Q: How does this antibody Fv sit on its target, a bacterial rhodanese domain-containing protein?

Target: MNILNWLPFGKVPEITVKQLNKTIDHVQILDVRTALEFRQSHIKGAINLPITQFNSAHIAKLNLDPTRPVVTICLSAHRSIPATRQLNKMNFNASQLQGGMREWWRRDQPCVKGD

Starting design: VH: QVQLTESGPGLVAPSQSLSITCTVSGFSGISYLDHWVRQPPGKGLEWLVVIFPNDDIDYNSALKSRLSISKDNSKSQVFLKMNSLQTDDTAMYYCARLQGRDYWGQGTTLTVSS VL: DIELTQSPATLSVTPGDSVSLSCRASQSIDDSLHWYQQKSHESPRLLIKYTDELESGIPSRFSGSGSGTDFTLSINSVETEDFGMYFCQQSYSDTYTFGGGTKLEIK

Computed backbone of the complex, before any changes:
Amino acid sequence: MNILNWLPFGKVPEITVKQLNKTIDHVQILDVRTALEFRQSHIKGAINLPITQFNSAHIAKLNLDPTRPVVTICLSAHRSIPATRQLNKMNFNASQLQGGMREWWRRDQPCVKGD
Amino acid sequence: QVQLTESGPGLVAPSQSLSITCTVSGFSGISYLDHWVRQPPGKGLEWLVVIFPNDDIDYNSALKSRLSISKDNSKSQVFLKMNSLQTDDTAMYYCARLQGRDYWGQGTTLTVSS
Amino acid sequence: DIELTQSPATLSVTPGDSVSLSCRASQSIDDSLHWYQQKSHESPRLLIKYTDELESGIPSRFSGSGSGTDFTLSINSVETEDFGMYFCQQSYSDTYTFGGGTKLEIK
Repeated sequence: MNILNWLPFGKVPEITVKQLNKTIDHVQILDVRTALEFRQSHIKGAINLPITQFNSAHIAKLNLDPTRPVVTICLSAHRSIPATRQLNKMNFNASQLQGGMREWWRRDQPCVKGD
Repeated sequence: QVQLTESGPGLVAPSQSLSITCTVSGFSGISYLDHWVRQPPGKGLEWLVVIFPNDDIDYNSALKSRLSISKDNSKSQVFLKMNSLQTDDTAMYYCARLQGRDYWGQGTTLTVSS
Repeated sequence: DIELTQSPATLSVTPGDSVSLSCRASQSIDDSLHWYQQKSHESPRLLIKYTDELESGIPSRFSGSGSGTDFTLSINSVETEDFGMYFCQQSYSDTYTFGGGTKLEIK
């Protein structure tokens, strides 16, 4: 296993906030921030799996549909880099949200609180 | 229904500090950005500060040294503080929330006069 | 810092006229330009977000256009309720700068 694949830098597939909004009913949103960060503000319908728990066993328990794209989200599109790589290594079609939750907030997109 | 209400001191002497409270009602389970904006009499809008759902803060760069912002989530309140007030800080002060649809308070007037 | 320059400062029109208000940014802000209306003694109200997205409940006589540095708010057939101040605002940078405003007044 290449240790560099877990570092929060390098290129992964991305989508913009505008692109996510166009496809939001057709994607699975995976938020890799902490449970506390998720409860404070997240995208409606997102699933939380913190990056510290991000392994194949925990991913399998999510029962993600492998035929639907996965969009990974963190605060600023850094923690989601290794998550996106792991999902693509597992043959999902994964991209991260460009700019993460900060960009979602800056573009005035809807959010919810809680679990 | 959503309401934002500003409350503040109204009249303050120069060199003193301002504390204004924004009280929010009618929101449940929705997170948003909390902005403060001011408008001097007969003049345009000046953006002051925003606090994000994660408590990150961005300031108007010219006023950053005099501004602070905080929240009390248990009371649904946002607080603006401004130090070293001068007469040109006289303005209407608004709180606003921007998540999908904008929400503004009615504003509270601050007069800085000796 | 990003500056927004609005022109003209004042625009005097008769109800039924069509008008355009200009907002120019000191650098490219992509589409991150928003338009607000403020009537006398009222709080501001969002009309258009992200250049051309008409806000819910805003009459279709309002429209926005532009990109990069040059943006326009158009009002087709001004009604008496449209008189007031119009401000542009950018959300491209971490400072949410407003323009200086255009006053739309009856001729």

A: Every structure and outcome here is a computed prediction, with no assay behind it. Numbering runs sequentially along each chain. Heavy Leu33, Phe52, Pro53 and Asn54 surround the target's helical Trp105. Aspartates from both chains pair with nearby target Arg102, Arg106 and Arg107, while heavy CDR-H1 and CDR-H3 reach the following loop.

Q: What happens with tyrosine in place of heavy Leu33 and asparagine in place of light Asp31?

A: Predicted affinity is far lower, and no reliable pose emerges. Leu33 lies against target Trp105, where tyrosine may be too bulky, and neutral asparagine cannot keep Asp31's salt bridge to target Arg107. Either could be responsible.

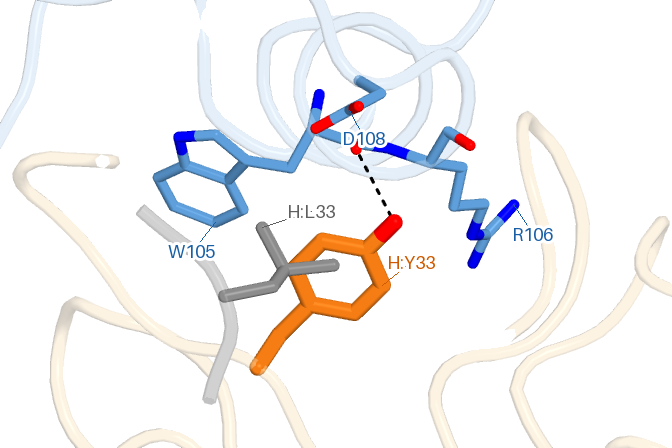
Tyrosine replacing heavy Leu33 near target Trp105, Arg106 and Asp108, with the old side chain gray, the new orange and the target blue. Dashes in these pictures mark polar contacts in a single prediction; the text follows the consensus of the predictions, so the two can differ.

Q: And aspartate in place of heavy Gly29, with leucine in place of heavy Asp58?

A: This variant is less likely to bind, by the model. Position 29 keeps its backbone hydrogen bond to target Lys113, but Asp58's salt bridge to target Arg102 disappears, as does light Asp94's. Despite new contacts elsewhere, leaving that arginine underpaired probably hurts.

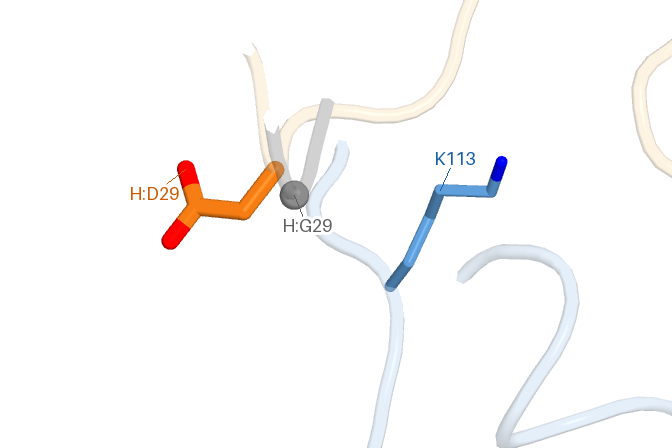
Aspartate replacing heavy Gly29 beside target Lys113.

Q: What about phenylalanine in place of heavy Ile30 and threonine in place of light Ser93?

A: Predicted affinity is about the same. Phenylalanine rests on target Val112, where isoleucine only grazes the loop, without evident benefit. Threonine preserves the hydrogen bond to target Arg106, which uses the binder's backbone.

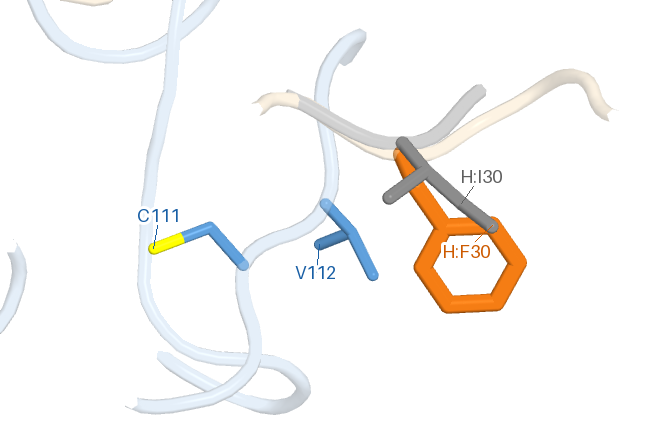
Phenylalanine replacing heavy Ile30 near target Cys111 and Val112.

Q: Valine in place of heavy Ser31 and phenylalanine in place of heavy Leu98?

A: The model sees little difference in the likelihood of binding. Valine trades serine's hydrogen bond to target Ser41 for contact with target Cys111, and phenylalanine finds no steady partner. At target Arg106, light Tyr96 gains a hydrogen bond as light Tyr92 and Ser93 lose theirs, perhaps evening things out.

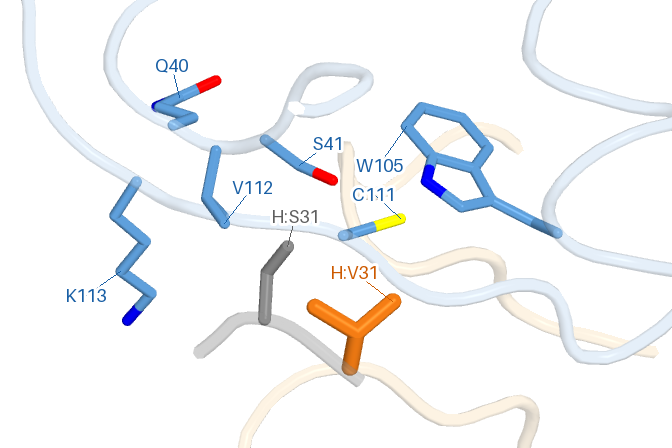
Valine replacing heavy Ser31 near target Ser41, Cys111 and Lys113.

Q: How about lysine in place of heavy Gln99 and aspartate in place of light Tyr50?

A: Predicted affinity hardly moves. Lysine settles against target Asp108 without a salt bridge, while aspartate gives up tyrosine's packing and hydrogen bond with target Arg107. A gain may offset a loss.

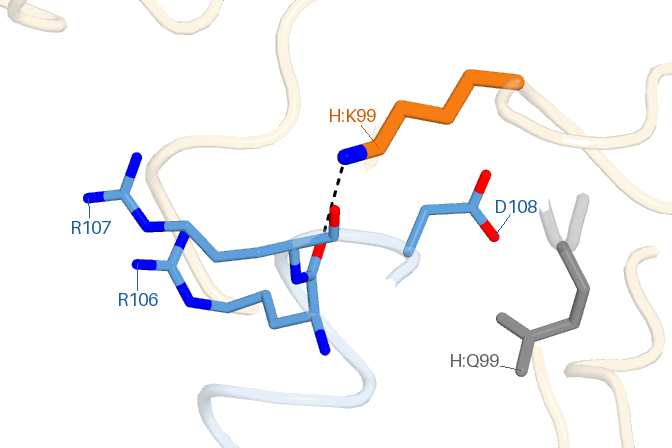
Lysine replacing heavy Gln99 near target Asp108, with the old binder laid onto the new pose.

Q: Suppose aspartate goes in place of both heavy Asn54 and heavy Gln99?

A: Binding is far less likely, by the model, which finds no convincing pose. Asn54 touches target Trp105 and Gln99 skirts target Asp108. Negative charge could be unwelcome beside either the aromatic ring or the other acid.

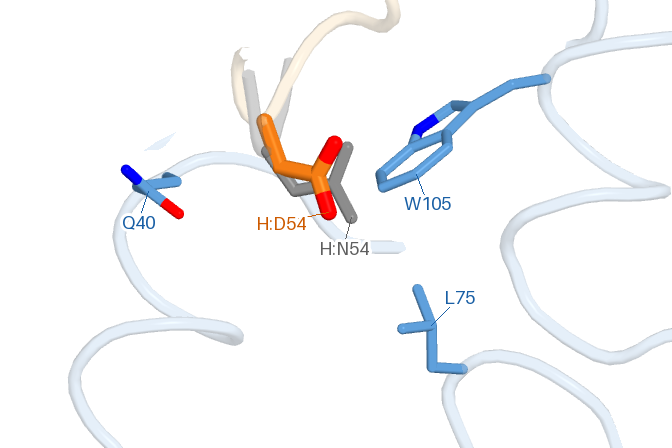
Aspartate replacing heavy Asn54 near target Gln40, Leu75 and Trp105.

Q: And lysine in place of heavy Pro53, with glutamine in place of light Ser91?

A: Predicted affinity is much lower, with the pose uncertain. Pro53 nestles against target Ser41 and Trp105, and Ser91's backbone hydrogen-bonds to target Arg106. Longer side chains may crowd either spot.

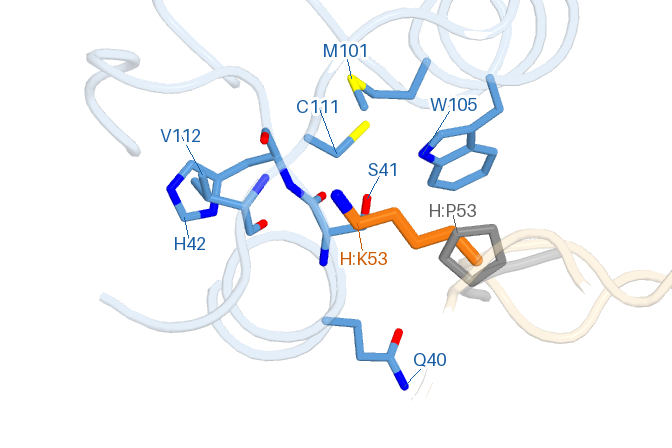
Lysine replacing heavy Pro53 near target Ser41 and Trp105, with the variant laid onto the earlier pose.

Q: What of alanine in place of light Ser32 and lysine in place of light Tyr50?

A: This variant is more likely to bind, by the model, and becomes the parent sequence. Alanine, like serine, only brushes target Arg107. Lysine leaves that arginine to hydrogen-bond with target Gln109, and light Asp30 gains a salt bridge to Arg107. These polar contacts may explain the gain, though neither change is isolated.

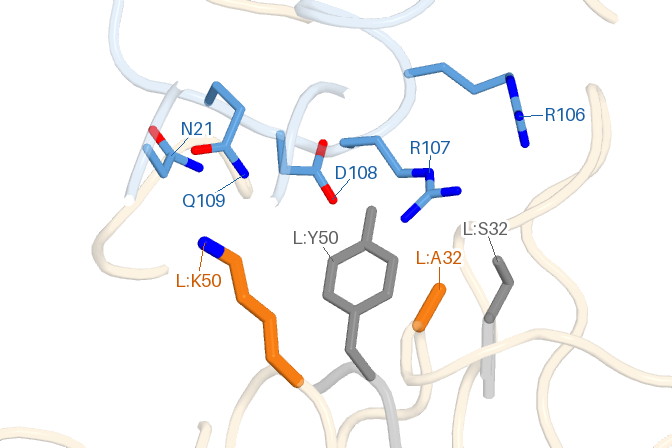
Lysine replacing light Tyr50 and alanine replacing light Ser32 near target Arg107 and Gln109.

Q: From there, glycine in place of heavy Ser31 and Gln99, and tryptophan in place of heavy Phe52?

A: Predicted affinity is far lower, and no dependable pose remains. In this parent, Ser31 hydrogen-bonds to target Gln40, Ser41 and Cys111, Gln99 bonds to target Gln109, and Phe52 lies across target Arg102, Trp105 and Arg106. Removing polar side chains while enlarging the ring may unsettle this particular arrangement.

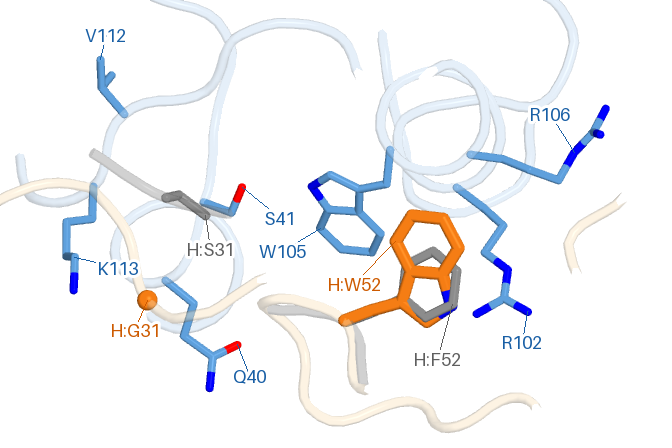
Glycine replacing heavy Ser31 and tryptophan replacing heavy Phe52 near target Ser41 and Trp105, with the variant laid onto the earlier pose.

Q: Glycine in place of heavy Leu33, serine in place of heavy Leu98, and phenylalanine in place of light Ser91?

A: By the model, this is much less likely to bind and has no trustworthy pose. Leu98 scarcely reaches target Asp108, so likelier causes are stripping leucine's cover from target Trp105 or forcing a ring in beside target Arg106.

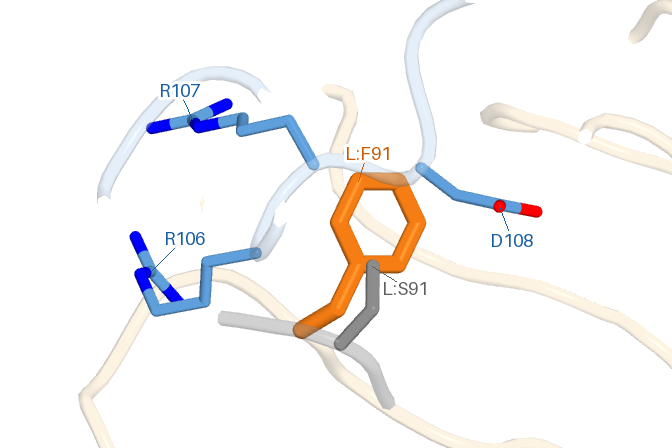
Phenylalanine replacing light Ser91 near target Arg106, Arg107 and Asp108.

Q: What about tryptophan in place of heavy Phe52 with tyrosine in place of light Lys50?

A: Predicted affinity is higher, making this the parent sequence. Tryptophan covers the same target Arg102, Trp105 and Arg106, and its broader ring plausibly suits their flat groups. The restored tyrosine lies against target Arg107. The pose also shifts: heavy Ile30 meets target Cys111, Val112 and Lys113, while heavy Gly29 and Ser31 lose backbone bonds. Tryptophan's earlier poor showing evidently depends on its surroundings.

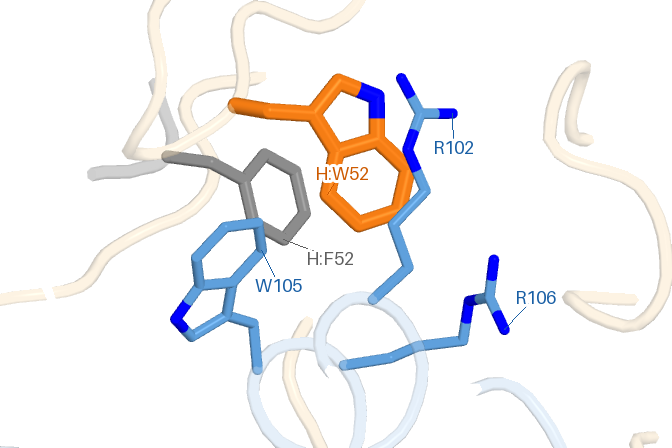
Tryptophan replacing heavy Phe52 beside target Arg102, Trp105 and Arg106.

Q: And glutamate in place of heavy Gln99, with serine in place of light Ala32?

A: Predicted affinity is lower. Gln99 now hydrogen-bonds to target Trp105's backbone and contacts target Arg106 and Asp108; glutamate hardly reaches them. It cannot donate that bond and may be repelled by Asp108. Neither residue at position 32 makes steady contact.

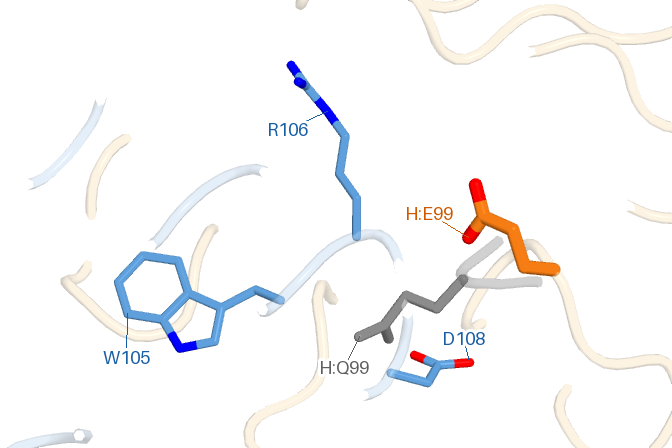
Glutamate replacing heavy Gln99 near target Trp105, Arg106 and Asp108.

Q: What follows from glycine in place of heavy Ser31 and Gln99, plus arginine in place of heavy Leu98?

A: Binding is more likely, by the model, and all three changes enter the parent sequence. Where leucine has no steady contact, arginine forms a salt bridge with target Asp108, and heavy Gly100's backbone gains a hydrogen bond there. The new glycines give up hydrogen bonds to target Ser41 and Trp105. Both also appear in an earlier, much poorer variant, so the charge pair is the likeliest, though unproven, explanation.

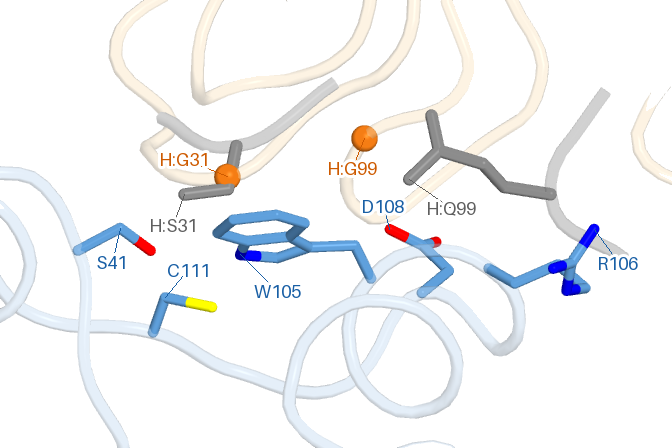
Glycines replacing heavy Ser31 and Gln99 near target Ser41, Trp105 and Asp108.

Q: Asparagine in place of heavy Trp52 and valine in place of heavy Pro53?

A: Predicted affinity is far lower. Both still touch target Trp105, but position 52 no longer covers target Arg102 and Arg106, and light Ser91 loses its bond to Arg106. The missing aromatic surface probably matters, as may proline's rigidity.

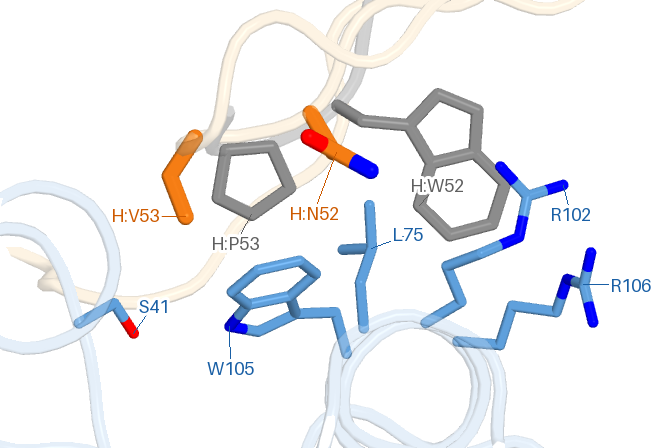
Asparagine replacing heavy Trp52 and valine replacing heavy Pro53 near target Arg102, Trp105 and Arg106.

Q: And lysine in place of heavy Arg98, threonine in place of heavy Arg101, and leucine in place of light Asp31?

A: The variant is far less likely to bind, by the model. Lysine keeps the charge but not the salt bridge to target Asp108, threonine loses Arg101's glancing contact there, and leucine abandons the salt bridge to target Arg107. The broken charge pairs probably share the blame.

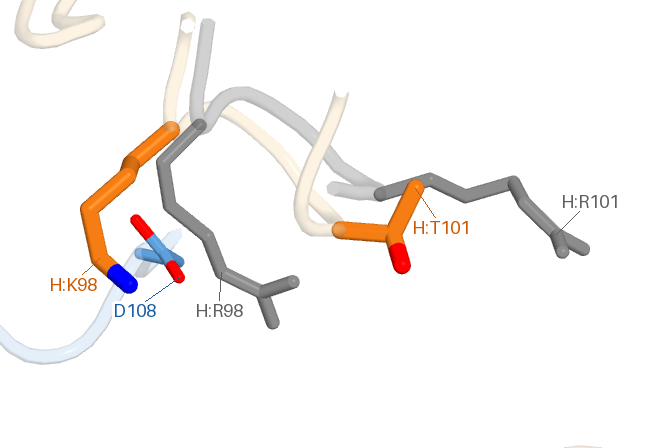
Lysine replacing heavy Arg98 and threonine replacing heavy Arg101 near target Asp108.

Q: Which design comes out best?

A: The one carrying heavy Gly31, Trp52, Arg98 and Gly99 with light Ala32. Its predicted affinity is far higher than the starting design's, and its interface is confidently modelled.

Final design: VH: QVQLTESGPGLVAPSQSLSITCTVSGFSGIGYLDHWVRQPPGKGLEWLVVIWPNDDIDYNSALKSRLSISKDNSKSQVFLKMNSLQTDDTAMYYCARRGGRDYWGQGTTLTVSS VL: DIELTQSPATLSVTPGDSVSLSCRASQSIDDALHWYQQKSHESPRLLIKYTDELESGIPSRFSGSGSGTDFTLSINSVETEDFGMYFCQQSYSDTYTFGGGTKLEIK

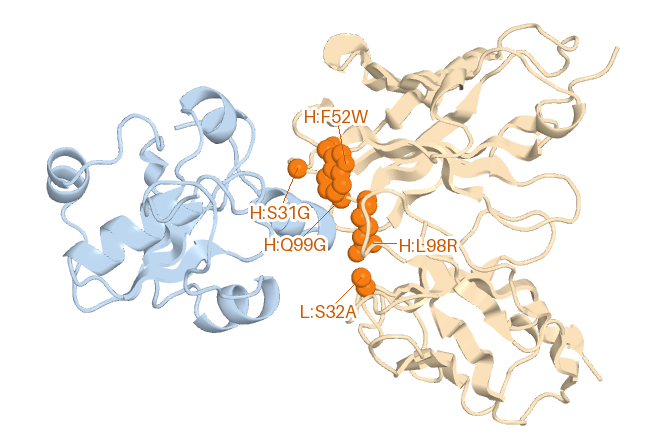
The final complex, with the target pale blue, the binder pale orange and side chains differing from the start as orange spheres.

Q: What does this target want from a binder?

A: The predictions favor an aromatic ring at heavy 52 across target Arg102, Trp105 and Arg106, with heavy Leu33, Pro53 and Asn54 enclosing Trp105 and heavy Ile30 against the neighboring loop. They favor matched charges: heavy Asp56, heavy Asp58 and light Asp94 for Arg102, Asp94 also for Arg106, light Asp31 for Arg107, and heavy Arg98 for Asp108. Light Tyr50 lies against Arg107, though other residues are tolerated there, and a small light 91 offers its backbone to Arg106.

Although these changes are only seen in combination, the predictions argue against acids at heavy 54 or 99, bulk at light 91, resizing heavy 33, replacing heavy Pro53, and neutralizing the aspartates that face the target's arginines.